Substitutions in a nanobody designed against CyaY

Our starting design is a nanobody of 118 residues, modelled against the iron-sulfur cluster assembly protein CyaY from a Betaproteobacteria bacterium. It lies across a helix of the target, reaching a neighbouring strand and the C-terminal tail, and it uses its framework as well as its three CDR loops.

The starting nanobody: EVQLLESGGGEVQPGGSLRLSCAASGFTVSSAFMHWYRQAPGKQREWVSTIFGDGFIMYAESVKGRFTISRDNAKNTLYLQMSSLRAEDTAVYYCARTGSSSRGKAVWGQGTLVTVKP

The target: MPKSVAPMIEESAFIALTDRVLDTIGAALDASESDLDWSENDGVLTIECADGSRIIVNRHMPNRELWVAAKSGGFHFRAEGGAWRDTKSGEELATALERLLQTQGGVVVHLPPLPVGKST

Folding the sequences together gives this model.
Amino acid sequence: MPKSVAPMIEESAFIALTDRVLDTIGAALDASESDLDWSENDGVLTIECADGSRIIVNRHMPNRELWVAAKSGGFHFRAEGGAWRDTKSGEELATALERLLQTQGGVVVHLPPLPVGKST
Amino acid sequence: EVQLLESGGGEVQPGGSLRLSCAASGFTVSSAFMHWYRQAPGKQREWVSTIFGDGFIMYAESVKGRFTISRDNAKNTLYLQMSSLRAEDTAVYYCARTGSSSRGKAVWGQGTLVTVKP
């Protein structure tokens, strides 16, 4: 924080924030009635789809982003204005993941609100 | 063995209150991400609230201001204090600990039924 000329969240705070996000996604997958395989390790959440493809959500430290890789493409999300927004389309992250889980994963998963800021 | 056991469910009138408990064994609640979910008949399981290991708390919009999640680390127990209950709050309530994979250490309780009489 002390050398912040740019408005970037501190590394440890970003790790904590994104750990909460990935954990929230994992818990929602586990709570769903679908049997998708998933795992989370060291800032990378991997979801195995029935067709053998994957949806991957990973922390990107240099840009302070969450990145999503899917069959349809790569998406980058930034926490701004109370939401995780796709840096190109503005789509909210939970909405994007629900869409990808449906279109690529063939499952309906309802995601809770994803944490967007520091603990208050 | 890691286990979660919910209790405190029952029948209540609209506007009433209940406190649900979730006794944990085999792990420490303060070191884990802990959740309440609920499932009404014929519906998908719905997220209610989360308390993270560092004490950060989130609520579903539908329960914000009426429900309070908390934990007692000495008793290794998670709580959900429910107030101003409504008919739409009728559900089986589950506590859960998040795991790191679909085959990992995620643990769910058996659930406790809350019925809000019409």
């Amino acid at each position: 924080m002390p050398k912040s000329v740019a408005p970037m969240i501190e590394e440890s705070a970003f790790i904590a924030l994104t750990d909460r996000v990935l954990d929230t996604i994992g818990a929602a997958l586990d709570a769903s009635e679908s049997d998708l395989d998933w795992s989370e390790n060291d800032g990378v959440l991997t979801i195995e789809c029935a067709d053998g493809s994957r949806i991957i959500v990973n922390r990107h430290m240099p840009n302070r982003e969450l990145w999503v890789a899917a069959k349809s493409g790569g998406f980058h999300f930034r926490a701004e204005g109370g939401a995780w927004r796709d840096t190109k389309s503005g789509e909210e992250l939970a909405t994007a993941l629900e869409r990808l889980l449906q279109t690529q994963g063939g499952v309906v998963v309802h995601l809770p609100p994803l944490p967007v800021g520091k603990s208050t | 063995e890691v286990q979660l056991l919910e209790s405190g469910g029952g029948e209540v009138q609209p506007g009433g209150s209940l406190r649900l408990s979730c006794a944990a064994s085999g792990f420490t609640v303060s070191s884990a991400f802990m959740h309440w979910y609920r499932q009404a008949p014929g519906k998908q399981r719905e997220w209610v609230s989360t308390i993270f290991g560092d004490g950060f708390i989130m609520y579903a919009e539908s329960v914000k201001g009426r429900f309070t999640i908390s934990r007692d680390n000495a008793k290794n127990t998670l709580y959900l204090q429910m107030s101003s209950l409504r008919a739409e709050d009728t559900a089986v309530y589950y506590c859960a600990r998040t795991g790191s994979s679909s085959r990992g250490k995620a643990v769910w309780g058996q659930g406790t039924l809350v019925t809000v009489k019409p």

All structures here are computed, and every verdict on binding reflects how good the predicted interface looks, with no experiment behind it. Residues are numbered sequentially along each chain, not by an antibody scheme.

Along the target helix, R20 lies against the binder's F52 and F56 and forms a salt bridge with its D54. Target D23 meets the binder's F33 and T98, A27 meets its H35 and T98, and A31 its Y37 and W108. Binder serines 100 to 102 follow the target from D37 to E40, while binder W47 and M58 rest on the prolines of the tail. Each step alters the best design so far, which we call the template, and is judged against it.

We begin in CDR2 with F56Y, which leaves the predicted stability of the complex about the same. The ring stays against target R20 and trades S119 for P115, while binder A106 picks up a contact with target D30. The added hydroxyl brings no clear advantage, so the template keeps phenylalanine.

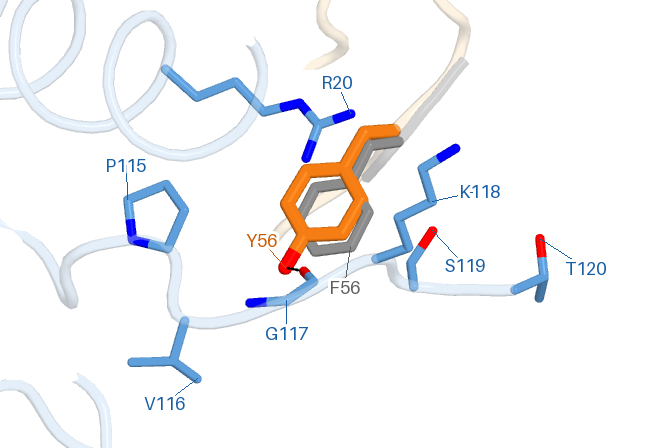
F56Y near target R20 and P115 to T120, with the old side chain in gray, the new one in orange and target residues in blue. The close-ups each come from a single predicted structure, whose polar contacts are dashed; the text goes by what most predictions agree on, which may be fewer bonds.

In CDR3, T98S also makes little predicted difference. Serine keeps the hydrogen bond to target D23 but, lacking threonine's methyl group, loses touch with A27. New contacts from binder H35 to target D23 and from binder A106 to target D30 may compensate. The template is unchanged.

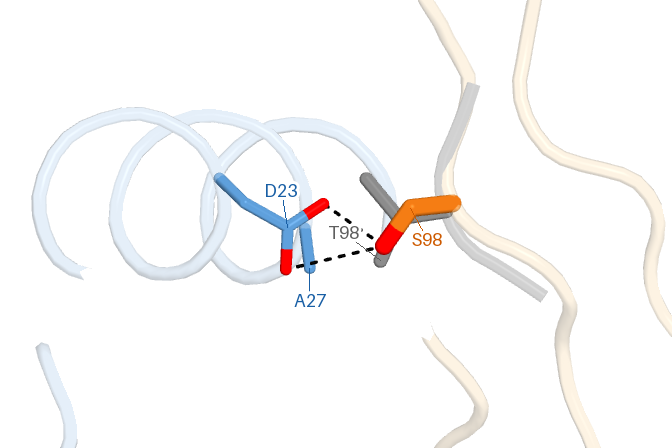
T98S beside target D23 and A27.

Next comes F33R in CDR1, which is predicted to destabilize the complex. Arginine lies against target D23, as phenylalanine does, and even adds a salt bridge. Perhaps that charge pair cannot repay the cost of desolvating and ordering a long, flexible side chain in place of a flat ring. We keep F33.

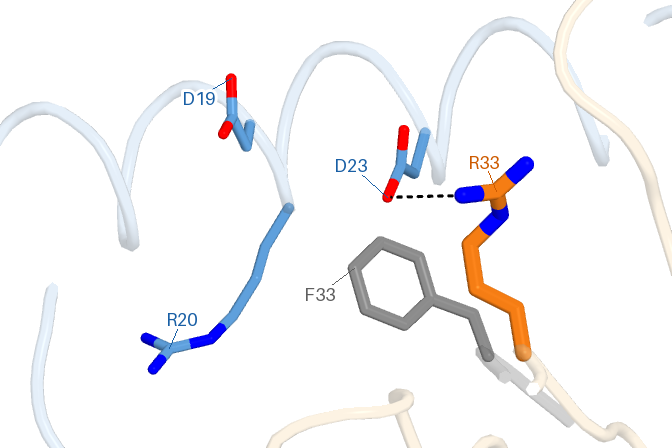
F33R with target D19, R20 and D23.

D54N, in CDR2, is predicted to destabilize the complex severely. Aspartate forms the salt bridge with target R20, and asparagine has nearly the same shape without the charge. The variant cannot be placed reliably on the target, so we cannot read its contacts, but the lost charge is the likely cause. Aspartate stays.

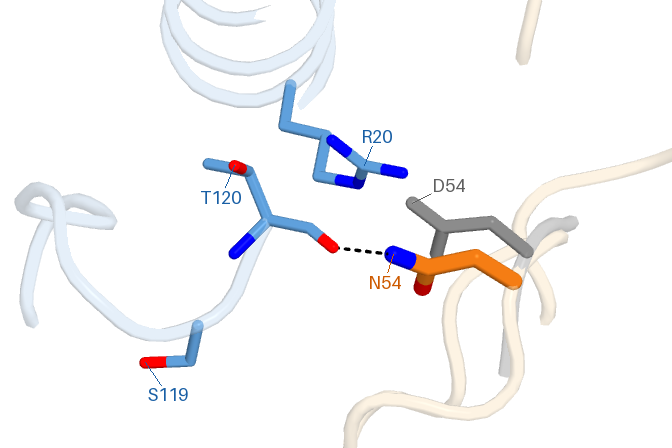
D54N with target R20, S119 and T120.

Back in CDR3, the prediction for T98D is a less stable complex. Threonine hydrogen bonds to target D23 and touches A27, whereas aspartate does neither and sets its negative charge close to that of D23. Repulsion is the natural explanation, and the substitution is dropped.

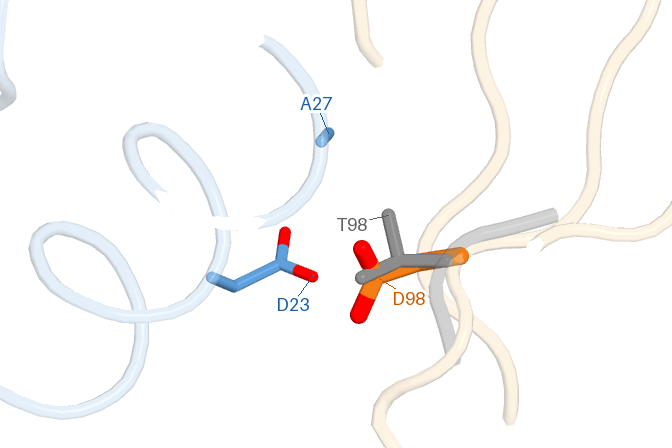
T98D beside target D23 and A27.

M58P, at the end of CDR2, is predicted to destabilize the complex. Methionine lies across target P113 and P115, a good match of nonpolar surfaces. Proline holds no lasting contact there, and the binder shifts on the target. A new backbone hydrogen bond from binder A106 to target D30 apparently falls short of making up the loss, so M58 remains.

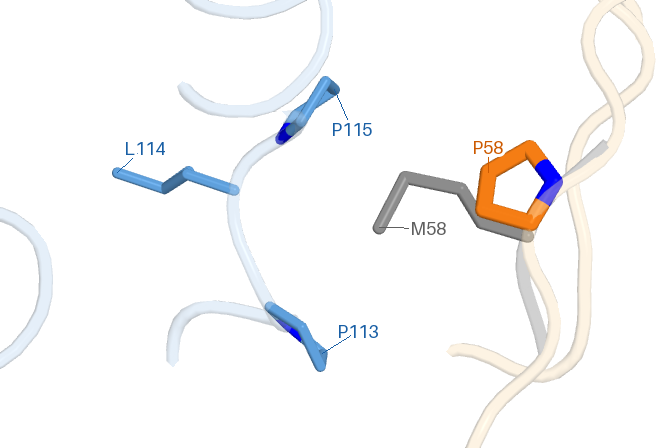
M58P with target P113, L114 and P115.

Now take S101H in CDR3, which is predicted to stabilize the complex. Where serine simply rests against target S39, histidine pairs backbone to backbone with E40 and makes a further hydrogen bond to it. Binder F33 also gains contact with target A27. The loop seems to fit better along the target strand, and this design becomes the template.

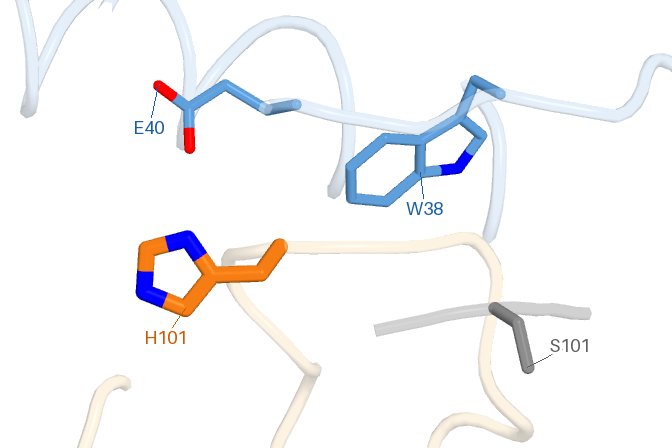
S101H near target W38 and E40, with the old binder laid onto the new pose.

One residue along, S102K is predicted to stabilize the complex further. In the current template, serine 102 touches target S39, and lysine does just the same, so the contacts do not explain the gain. A positive charge may suit a stretch of target that carries D35, D37 and E40, although the lysine shows no salt bridge. We carry K102 forward with H101.

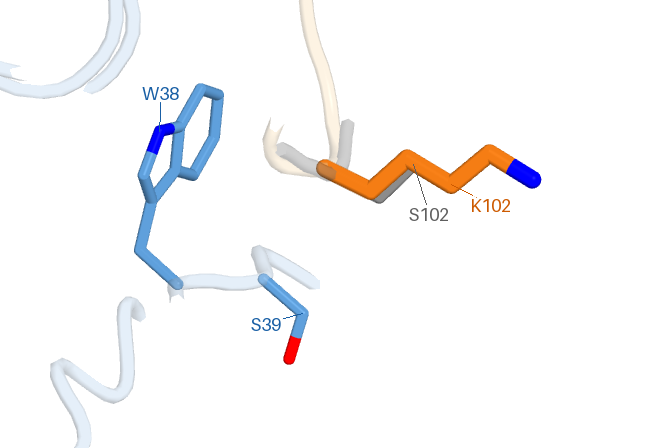
S102K beside target W38 and S39.

With G53T in CDR2, the complex is predicted to be much less stable. Neither residue is in regular contact with the target, yet binder F33 loses target A27, and binder R103 loses a hydrogen bond to the backbone of target D35. The effect looks indirect: glycine may permit a loop shape that branched threonine cannot adopt. Glycine is retained.

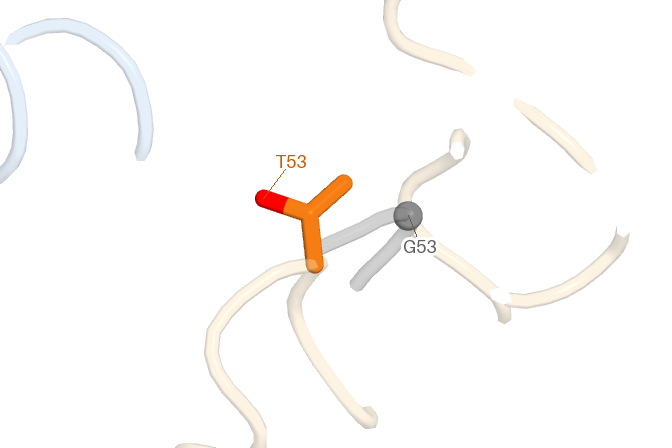
G53T, with no target residue close enough to be drawn.

We return to CDR3 for T98L, which is predicted to stabilize the complex. By now threonine touches only target A27, without its earlier hydrogen bond to D23. Leucine spreads across A27, D30 and A31, and the backbone of binder G99 gains a hydrogen bond to D30. Covering the small alanines of the helix plausibly outweighs the loss of a salt bridge between binder R103 and target D35. L98 joins the template.

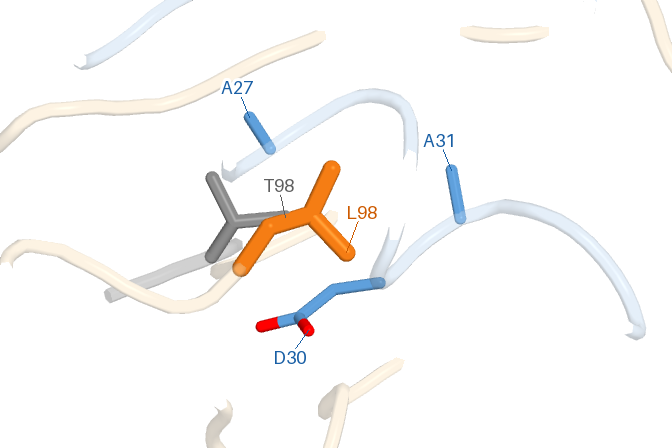
T98L with target A27, D30 and A31.

At the same position, L98H is predicted to destabilize the complex sharply. Histidine still meets target A27 and D30, and it adds a contact with W38 and a hydrogen bond to D30. But both it and binder W108 lose target A31, and the bond from binder G99 to D30 disappears. A polar ring seems a poor replacement for nonpolar cover here, and we keep leucine.

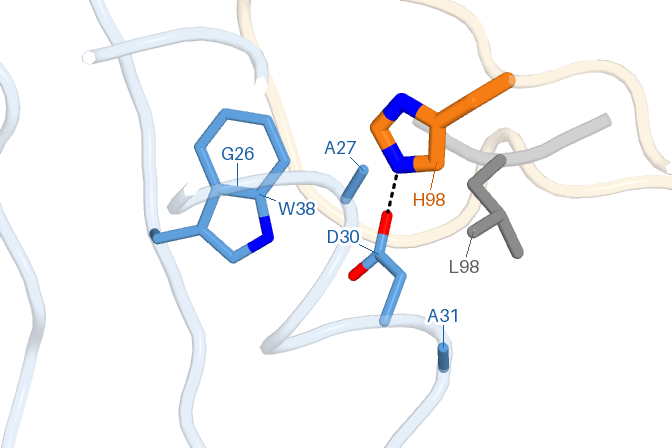
L98H among target G26, A27, D30, A31 and W38.

Further along CDR3, S100T is predicted to be roughly neutral. Serine only grazes target D23 and W38, and threonine brushes those residues and E40 just as lightly. The extra methyl group appears to have little to rest on, and the template stands.

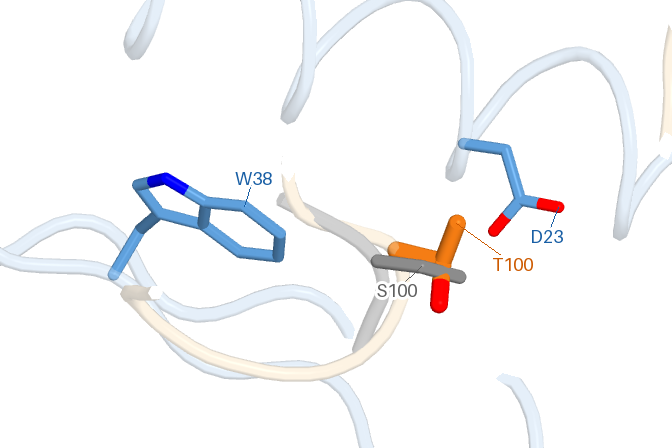
S100T near target D23 and W38.

F52W, in CDR2, has little effect on predicted stability. Tryptophan preserves the contact with target R20 and extends to D23, where it forms a hydrogen bond. There is evidently room for a larger ring, but the added contacts bring no clear benefit, so F52 stays.

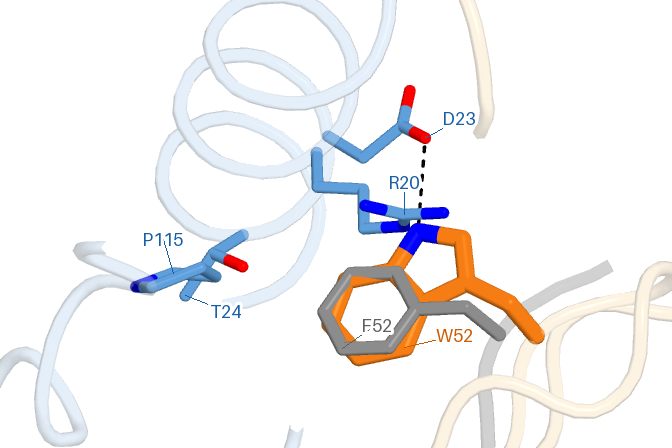
F52W with target R20, D23, T24 and P115.

In CDR3, H101V is predicted neither to stabilize nor to destabilize the complex appreciably. Valine keeps the backbone pairing with target E40 but gives up histidine's additional hydrogen bond, and binder G104 loses its backbone bond to target D30. This suggests that the earlier gain at position 101 owes more to backbone placement than to histidine's own chemistry. The template keeps H101.

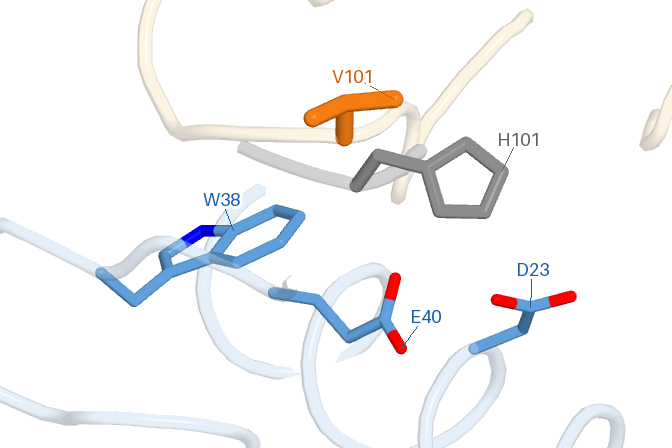
H101V with target D23, W38 and E40.

For F52G in CDR2, the prediction is a strongly destabilized complex. Removing the ring removes its contact with target R20, and the losses spread to CDR3: binder H101 no longer pairs with the backbone of target E40, and binder K102 and R103 no longer rest on target S39 and D35. Since phenylalanine and tryptophan both serve, a large ring here probably helps seat the whole binder. The substitution is discarded.

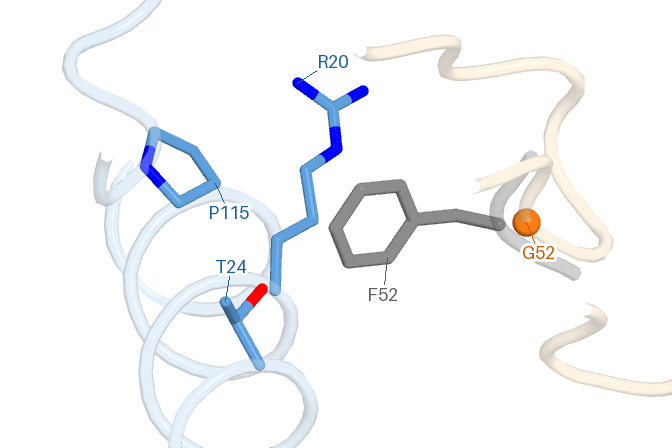
F52G with target R20, T24 and P115.

S100R, in CDR3, leaves the complex about as stable in the model. Arginine replaces serine's faint contacts with a salt bridge to target D23. Elsewhere, binder R45 gains a hydrogen bond to the backbone of target A31, while binder L98 slips off that alanine. The gains and the loss may cancel, and we keep serine.

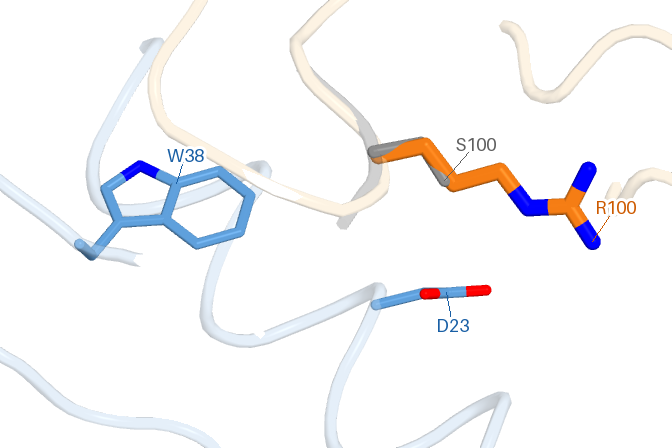
S100R near target D23 and W38.

F56G, in CDR2, is predicted to destabilize the complex. Phenylalanine spans target R20 in the helix and K118 and S119 in the tail, whereas glycine only skims R20 and S119. Target D30 also gains a contact with binder A106 and loses its bond to binder G104. Given that tyrosine is tolerated here, the missing aromatic surface is the likely cause, and F56 stays.

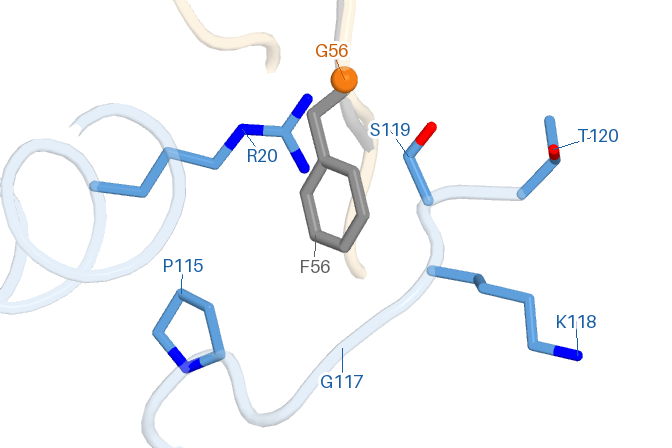
F56G with target R20, P115 and G117 to T120.

The best design overall is therefore T98L/S101H/S102K. All three substitutions lie in CDR3, and together they are predicted to stabilize the complex greatly relative to the start, with a confidently modelled interface.

Its sequence: EVQLLESGGGEVQPGGSLRLSCAASGFTVSSAFMHWYRQAPGKQREWVSTIFGDGFIMYAESVKGRFTISRDNAKNTLYLQMSSLRAEDTAVYYCARLGSHKRGKAVWGQGTLVTVKP

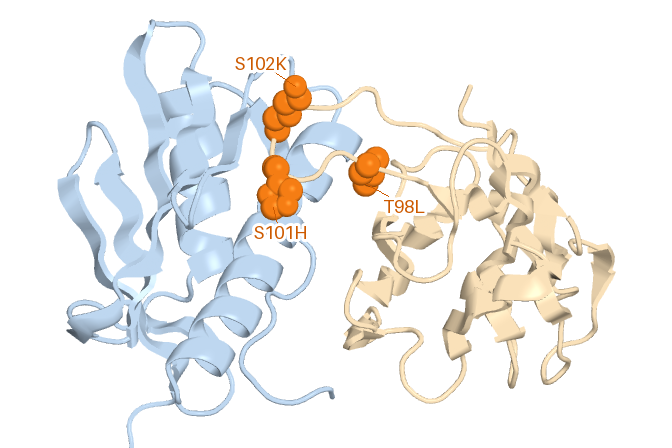
The whole final complex, with the target in pale blue, the binder in pale orange and the side chains that differ from the start as orange spheres.

So what does this target want from a binder? Around target R20, the predictions favor aromatic rings at binder positions 52 and 56, a negative charge at 54 and glycine at 53. Further along the helix, they favor nonpolar cover, with binder F33 over target D23 and A27, and binder L98 over A27, D30 and A31. Methionine at 58 suits the prolines of the target tail. The framework's Y37, W47 and W108 complete this surface, though no step tests them.

Along the target strand, the predictions favor a CDR3 that pairs backbone to backbone, binder 101 with target E40 and binder 103 with target W38. Histidine or valine serves at 101, lysine is preferred to serine at 102, and position 100 accepts serine, threonine or arginine.

They argue against stripping the CDR2 rings, neutralizing binder D54, or placing threonine at 53, proline at 58, or aspartate or histidine at 98. Nor do they reward an arginine for pairing with target D23, whether from position 33 or 100. On this helix, the modelled complex gains more from well-fitted nonpolar side chains than from an extra side-chain hydrogen bond or salt bridge.